Antibody binding to a helical face of the UPF0102 protein HMPREF9081_1532

A surface that mixes aromatic rings, amides and charges poses a chemical problem: a binder must cover the nonpolar groups while leaving the polar ones with partners or with access to water. The bacterial UPF0102 protein HMPREF9081_1532 presents such a site, mostly helical with neighboring loops and strands. The binder here is an antibody Fv.

Target sequence: MSNKAIGNRGETCAAEYLRRQGYRILACNYRTKIGEIDIIADDHGTLVFIEVKTRRSVRCGTPAEAVHYRKQQKIIQTAYWYLRAHHMESCLCRFDVLEVYAMNDGWKIHQIKAAFEA

Starting design: VH: QVQLQQSGPRLVRPSQTLSLTCAISGDSVSSSSSEWSWIRQSPSRGLEWLGRTLYRSTWDDDYAVSVKSRITVNPDTSRNQFTLQLNSVTPEDTALYYCARARPLDRLGPLVLDYWGQGTLVTVSS VL: QSALTQPASVSGSPGQSITISCTGTSSVFVGELYISWYQQHPDKAPKVLLYELSRRVSGVSSRFSGSKSGNTASLTISGLQAEDQADYHCSSLDSDFIYVFGGGTKLTVL

The predicted pose of the binder on its target:
Amino acid sequence: MSNKAIGNRGETCAAEYLRRQGYRILACNYRTKIGEIDIIADDHGTLVFIEVKTRRSVRCGTPAEAVHYRKQQKIIQTAYWYLRAHHMESCLCRFDVLEVYAMNDGWKIHQIKAAFEA
Amino acid sequence: QVQLQQSGPRLVRPSQTLSLTCAISGDSVSSSSSEWSWIRQSPSRGLEWLGRTLYRSTWDDDYAVSVKSRITVNPDTSRNQFTLQLNSVTPEDTALYYCARARPLDRLGPLVLDYWGQGTLVTVSS
Amino acid sequence: QSALTQPASVSGSPGQSITISCTGTSSVFVGELYISWYQQHPDKAPKVLLYELSRRVSGVSSRFSGSKSGNTASLTISGLQAEDQADYHCSSLDSDFIYVFGGGTKLTVL
Repeated sequence: MSNKAIGNRGETCAAEYLRRQGYRILACNYRTKIGEIDIIADDHGTLVFIEVKTRRSVRCGTPAEAVHYRKQQKIIQTAYWYLRAHHMESCLCRFDVLEVYAMNDGWKIHQIKAAFEA
Repeated sequence: QVQLQQSGPRLVRPSQTLSLTCAISGDSVSSSSSEWSWIRQSPSRGLEWLGRTLYRSTWDDDYAVSVKSRITVNPDTSRNQFTLQLNSVTPEDTALYYCARARPLDRLGPLVLDYWGQGTLVTVSS
Repeated sequence: QSALTQPASVSGSPGQSITISCTGTSSVFVGELYISWYQQHPDKAPKVLLYELSRRVSGVSSRFSGSKSGNTASLTISGLQAEDQADYHCSSLDSDFIYVFGGGTKLTVL
């Protein structure tokens, strides 16, 4: 399975996980000229902008990799485009990272809520 | 009211280091929503952004390619200020130097240079 | 040489409309929400007039408007007044969020 196919499966797994946690998925792979957001979801009135990190690992529990400042800025500005387009500038917002580990026997997901702030 | 007050020498000899200070009132140099920049202006090149410092859980710096090898922008939280150091100056570094704050004017919006210092004309000459 | 190109000067008479252009490349205009315009009177620091392409800073007259077509942004001043005589600078952020300024345009009100 190619790296692109593994990434696509990881994003699908992340979306399914979030639905099971009670989130309503609003958009996947939202793109602008500035950047992209993997998943946009509603968590009981809070807009959550989610970066999905898919990894191949034979070990679970690898420490979370931080989202670099420049990537954070691209996500924040892409989120702003979404908020402007939907007239949601005053909504409560959160930026999460979902780590999706490709394991030999399946997938494991670790959600890091409020992984960075604007 | 945010105010930026500049200080520093107005005459610098070639090969020396240009040092300027920007004192901040009405905001904090470590504010997580602000970035602190130096910009210079000359008749031949207009406005030229030089670099910035910012705090987002850690301190980070960015510099223009044209000066990257010679420039440092340093925050000083105890004095609520930030400085410009430009090494090995030549007469081409003669310019009017400004400090400025960048901040979103709309929540989550793009950063805009909304407050500027008064400007310091620095002449590089023998 | 600036990555954003502005005319060196423009002029107009009171009551007329004038337009100042700012032309860049796609690498400089990565997002039209990053386009800003600054007004600078003699011996003063620049002050922002417009941000996010066309949003006016509070207190800025509706005579000032901004637009973009392709890689050219435009500042339009309608009903030109004597106090509009100033230098005007466009700016953008590149894909690394580095500020880029145009060369500036001197507006003369005749």

Every statement about binding rests on a prediction for the interface, with structures and outcomes both computed rather than measured. Residues are numbered sequentially along each chain, not by an antibody scheme.

At the start, heavy-chain E35, L54 and D62 meet target Y69 and R70. Heavy-chain CDR3 and light-chain CDR1 and CDR2 gather around target Y80, while light-chain F97 lies against target Q73 and K74. Each design is compared with the baseline, the best design up to that point.

1. A first look at heavy-chain P110K + light-chain Y34I + light-chain R55Y suggests weaker predicted binding. In the baseline, the proline rests on target Y80, the tyrosine on target I34 and Q77, and the arginine on target R84. The variant cannot be placed reliably, so its contacts are unknown, and no single mutation can take the blame. None is kept.

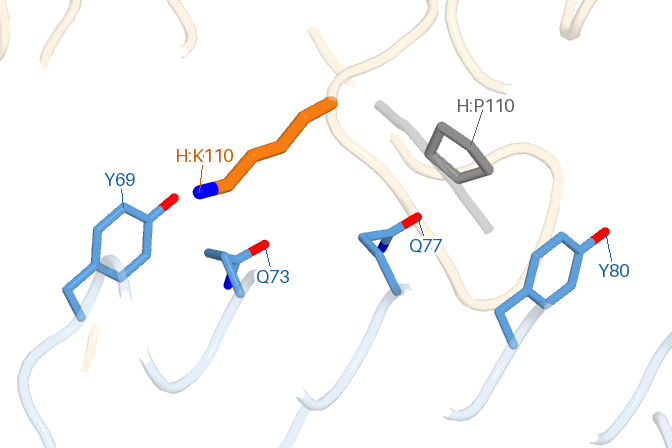
Heavy-chain P110K is overlaid on the baseline pose near target Y69, Q73, Q77 and Y80, with the old side chain gray, the new one orange and target residues blue. Only one of the repeated predictions is pictured each time, with dashes for its possible hydrogen bonds; the text goes by what most predictions agree on, which may be fewer bonds.

2. Introduced into the baseline, light-chain Y34T produces a predicted loss in binding. The tyrosine in CDR1 spans target I34 and Q77, and with threonine the model finds no dependable arrangement. The shorter side chain probably cannot reach across this surface. Tyrosine stays.

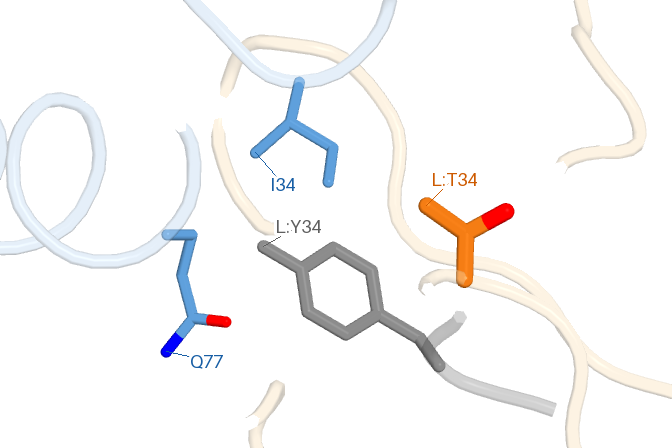
Light-chain Y34T is shown with target I34 and Q77.

3. The mutation modeled here is heavy-chain P104R, and it appears to enhance binding. The CDR3 proline makes no consistent contact, whereas arginine hydrogen-bonds to target Q73. Nearby, heavy-chain L108 gains packing against target I76 and Y80, and the backbone of heavy-chain G109 bonds to target Q77. A long hydrogen-bond donor suits a glutamine amide, and removing proline may also let the loop settle. This design becomes the baseline.

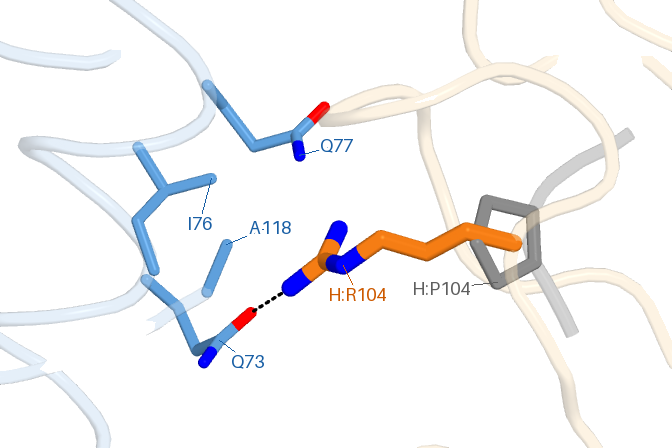
Heavy-chain P104R is shown with target Q73, I76, Q77 and A118.

4. Introducing heavy-chain R104D sharply lowers predicted affinity. The arginine that bonds to target Q73 is gone, and no trustworthy complex emerges. Aspartate is short, oppositely charged and ordinarily unable to donate a side-chain hydrogen bond, any of which could contribute. Arginine is retained.

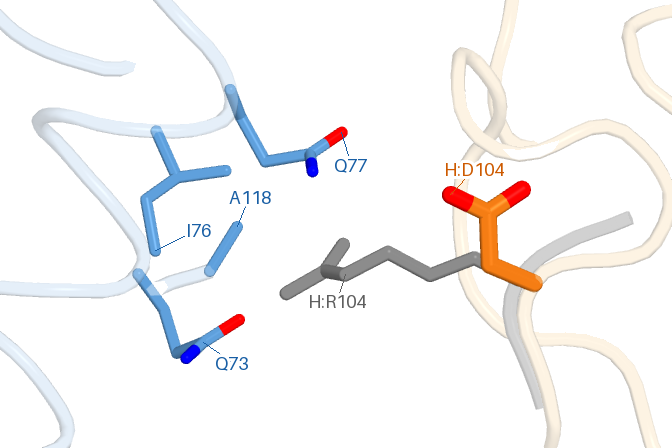
Heavy-chain R104D is overlaid on the baseline pose beside target Q73, I76, Q77 and A118.

5. On a quick assessment, light-chain Y34R seems neutral for predicted binding. Arginine only grazes target I34 and Q77, against which tyrosine packs. Light-chain L33 gains contact with target R84, while light-chain F97 loses target I34, and these shifts may offset one another. Given the threonine result, side-chain size may matter more here than aromaticity. The baseline is unchanged.

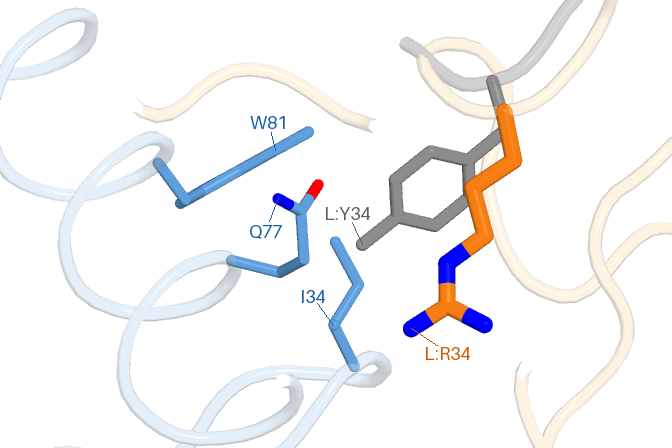
Light-chain Y34R is shown with target I34, Q77 and W81.

6. Placed in the baseline, heavy-chain R56H + heavy-chain R107Q + light-chain F97H produces a loss in computed binding. Beforehand, heavy-chain R56 brushes target A118, heavy-chain R107 bonds to the backbone of target E89 and C91, and light-chain F97 contacts target I34, Q73, K74 and Q77. The new geometry is too uncertain to interpret. A smaller, more polar ring in place of phenylalanine may weaken packing, but the three effects cannot be separated. All are set aside.

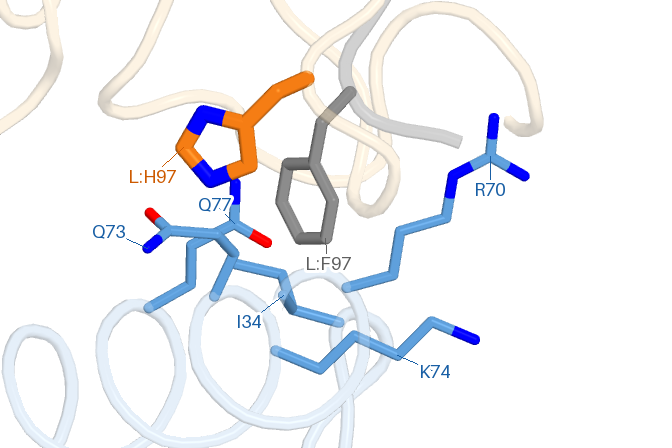
Light-chain F97H is shown with target I34, R70, Q73, K74 and Q77.

7. Modeled next is light-chain G31S, which appears to enhance binding greatly. The CDR1 glycine scarcely meets target W81, while serine sits against target I34. Heavy-chain P110 adds contact with target Q77, and light-chain R55 forms a salt bridge to target E89, although light-chain F97 loses target I34. Serine is less flexible than glycine, so it may steady the loop and adjust how the whole Fv sits. The mutation is carried forward.

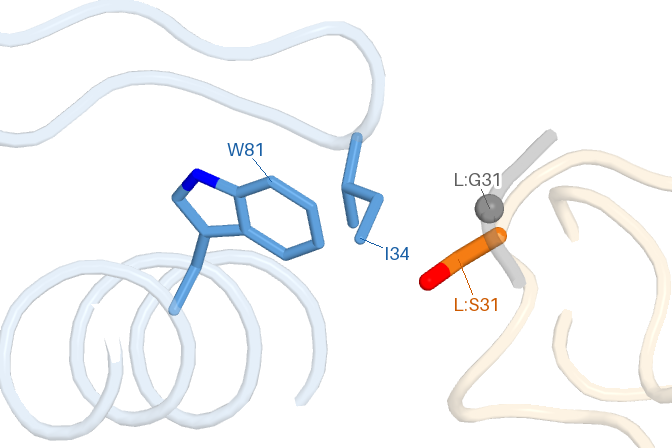
Light-chain G31S is shown with target I34 and W81.

8. Introducing heavy-chain D60E + heavy-chain R107S + light-chain Y34F raises predicted affinity. The longer glutamate turns a marginal contact with target Y69 into packing. Serine gives up the arginine's bonds to the backbone of target E89 and C91 and lies against target Y80. Phenylalanine still covers target I34 and Q77, suggesting that the tyrosine hydroxyl is dispensable. Light-chain E32 and R55 gain packing with target W81 and R84, respectively. Meanwhile, heavy-chain D106 and G109 lose their hydrogen bonds to target Y80 and Q77, and heavy-chain L108 leaves target I76. The credit belongs to the set, and all three mutations enter the baseline.

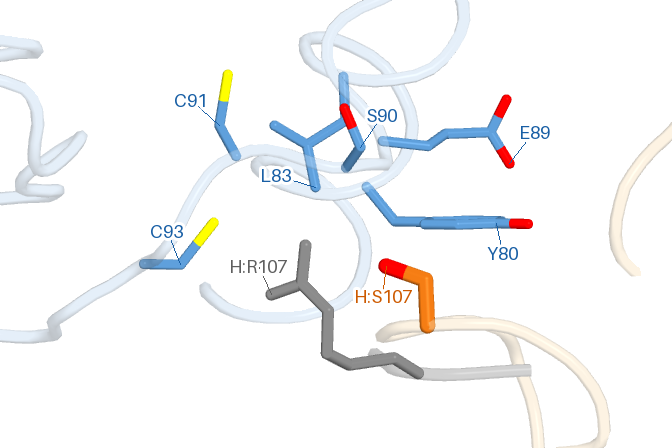
Heavy-chain R107S is shown with target Y80, L83, E89, S90, C91 and C93.

9. At first pass, light-chain L33F seems binding-neutral in the prediction. Leucine and phenylalanine both lie against target Y80, W81 and R84. Surrounding contacts are traded: for example, heavy-chain G109 regains its backbone bond to target Q77, but heavy-chain S107 loses target Y80 and heavy-chain D106 approaches the similarly charged target E89. Either hydrophobic side chain apparently serves, and leucine stays.

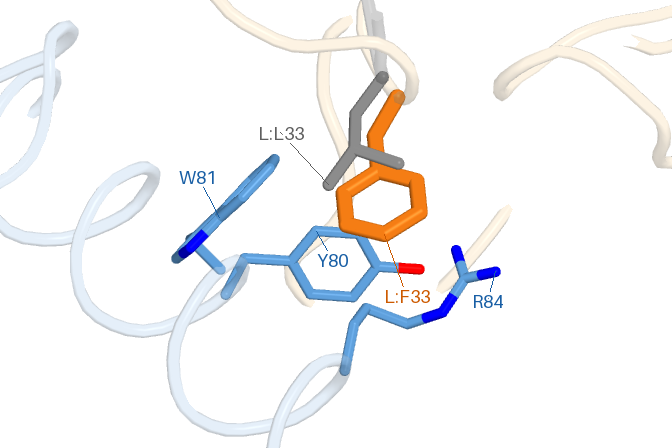
Light-chain L33F is shown with target Y80, W81 and R84.

10. Introduced into the baseline, heavy-chain P110D produces a large predicted loss in binding. Proline nestles against target Q77 and Y80, whereas the aspartate variant has no reliable placement. Burying a carboxylate against an aromatic ring is probably costly, and the loop may also need proline's rigidity. Proline is kept.

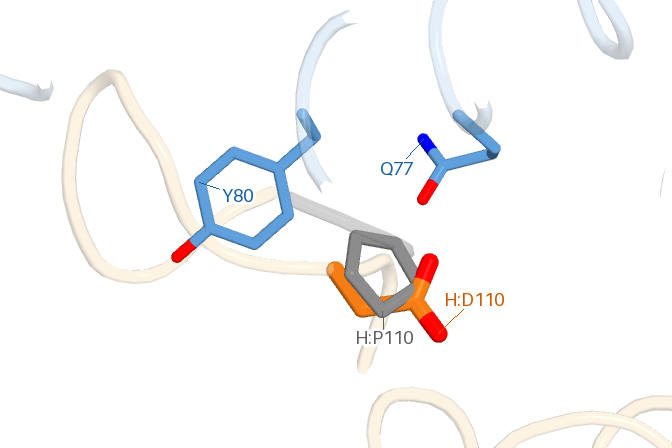
Heavy-chain P110D is overlaid on the baseline pose beside target Q77 and Y80.

11. The change modeled in this case is light-chain F97Y, and it appears to impair binding. Phenylalanine in CDR3 covers target Q73, K74 and Q77. Tyrosine hydrogen-bonds to target Q73 but keeps packing only with that residue. Light-chain S26 also loses its backbone bond to target K33, and light-chain E32 loses target W81. The new bond seems not to repay the lost contacts, and the baseline stands.

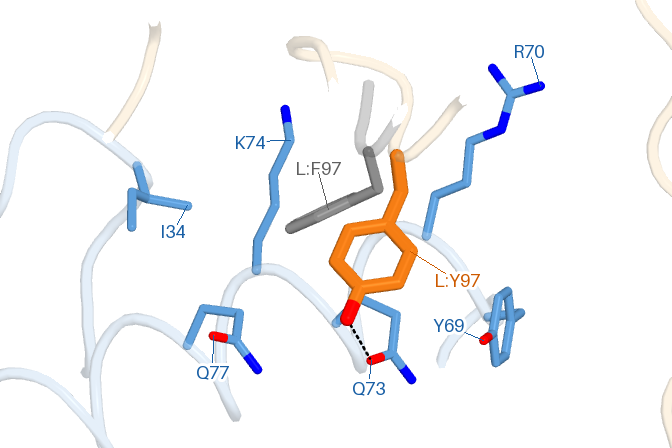
Light-chain F97Y is shown among target residues including Q73, K74 and Q77.

12. Introducing light-chain V30F lowers the expected affinity. Valine only skims target K33 and I34, while phenylalanine packs against both. However, light-chain S26 loses its bond to target K33, and light-chain E32 and R55 lose packing with target W81 and R84. The bulky ring may improve its own fit by displacing other parts of the light chain. Valine remains.

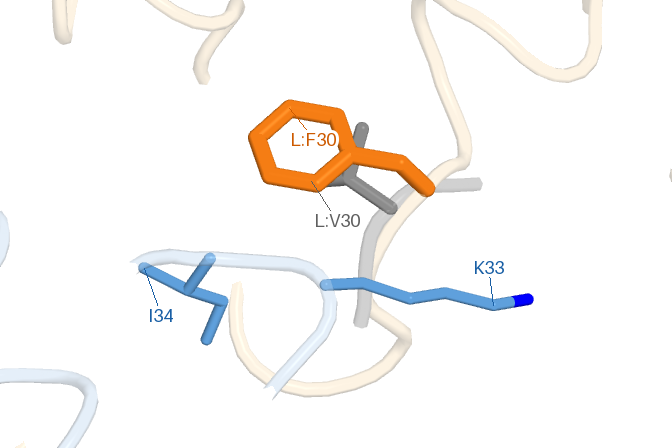
Light-chain V30F is shown with target K33 and I34.

13. A brief look at heavy-chain S107I suggests little change in predicted binding. Despite its size, isoleucine makes less contact with target Y80 than serine does. Heavy-chain D106 regains its bond to target Y80 but nears the negative charge of target E89, and heavy-chain L108 exchanges target L83 for I76. These shifts plausibly cancel, and serine is retained.

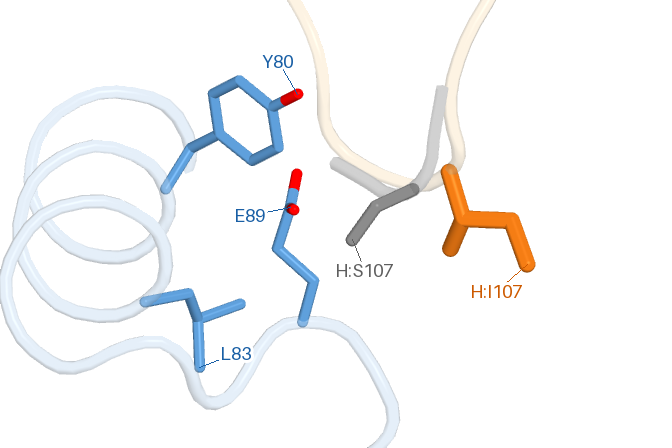
Heavy-chain S107I is shown with target Y80, L83 and E89.

14. Added to the baseline, light-chain S26D + S27F + F97W produces a loss in computed binding. The first serine bonds to target K33 through the backbone and the second lightly touches it, but neither replacement holds a steady contact. Tryptophan retains target Q73 and Q77 but loses K74. Heavy-chain R56 and E60 also lose target Y69, and light-chain E32 loses target W81. The cost could arise in either mutated loop, and none of the mutations is kept.

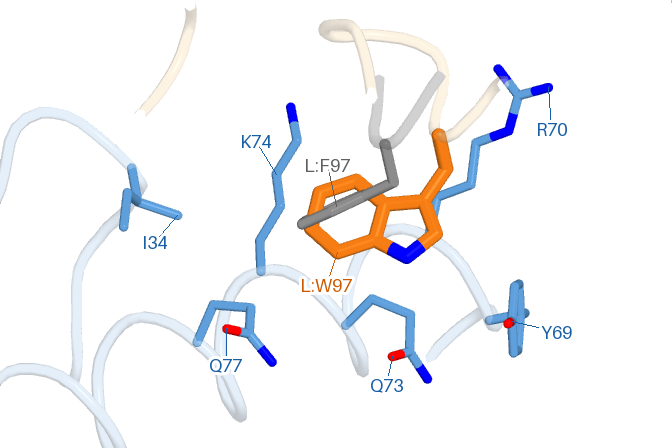
Light-chain F97W is shown with target I34, Y69, R70, Q73, K74 and Q77.

The best overall is design 8, which carries heavy-chain D60E + P104R + R107S and light-chain G31S + Y34F. It is predicted to bind far better than the start, and its interface is modeled with confidence.

Final design: VH: QVQLQQSGPRLVRPSQTLSLTCAISGDSVSSSSSEWSWIRQSPSRGLEWLGRTLYRSTWEDDYAVSVKSRITVNPDTSRNQFTLQLNSVTPEDTALYYCARARRLDSLGPLVLDYWGQGTLVTVSS VL: QSALTQPASVSGSPGQSITISCTGTSSVFVSELFISWYQQHPDKAPKVLLYELSRRVSGVSSRFSGSKSGNTASLTISGLQAEDQADYHCSSLDSDFIYVFGGGTKLTVL

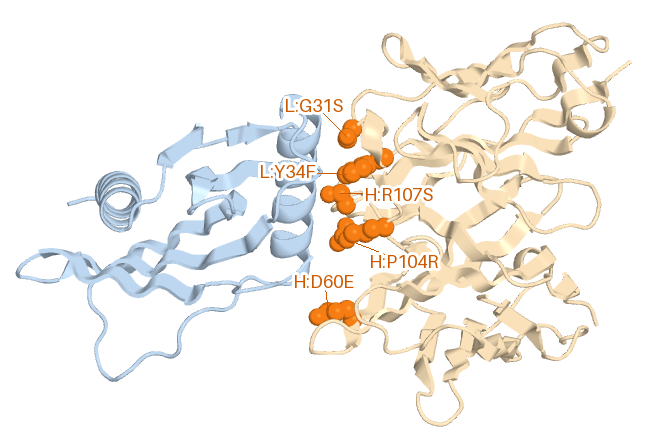
The final complex shows the target in pale blue and the binder in pale orange, with side chains that differ from the start as orange spheres.

The predictions favor a binder that covers the target helix from Q73 to R84 with nonpolar side chains and well-placed hydrogen bonds. Single mutations give the clearest support to arginine at heavy-chain 104 for target Q73, proline at heavy-chain 110 against target Q77 and Y80, serine at light-chain 31 beside target I34, and phenylalanine at light-chain 97 across target Q73, K74 and Q77. Light-chain 34 appears to need a large side chain, light-chain 33 accepts leucine or phenylalanine, and heavy-chain 107 accepts serine or isoleucine.

Other modeled contacts are not tested individually. Heavy-chain L108 covers target Y80, L83 and F95, heavy-chain E35 hydrogen-bonds to target Y69, and heavy-chain D62 and light-chain E52 pair with target R70 and R84.

The predictions disfavor aspartate at heavy-chain 104 or 110, threonine at light-chain 34, a bulky ring at light-chain 30 and an added hydroxyl at light-chain 97. A new local contact is best judged together with what it costs the rest of the interface.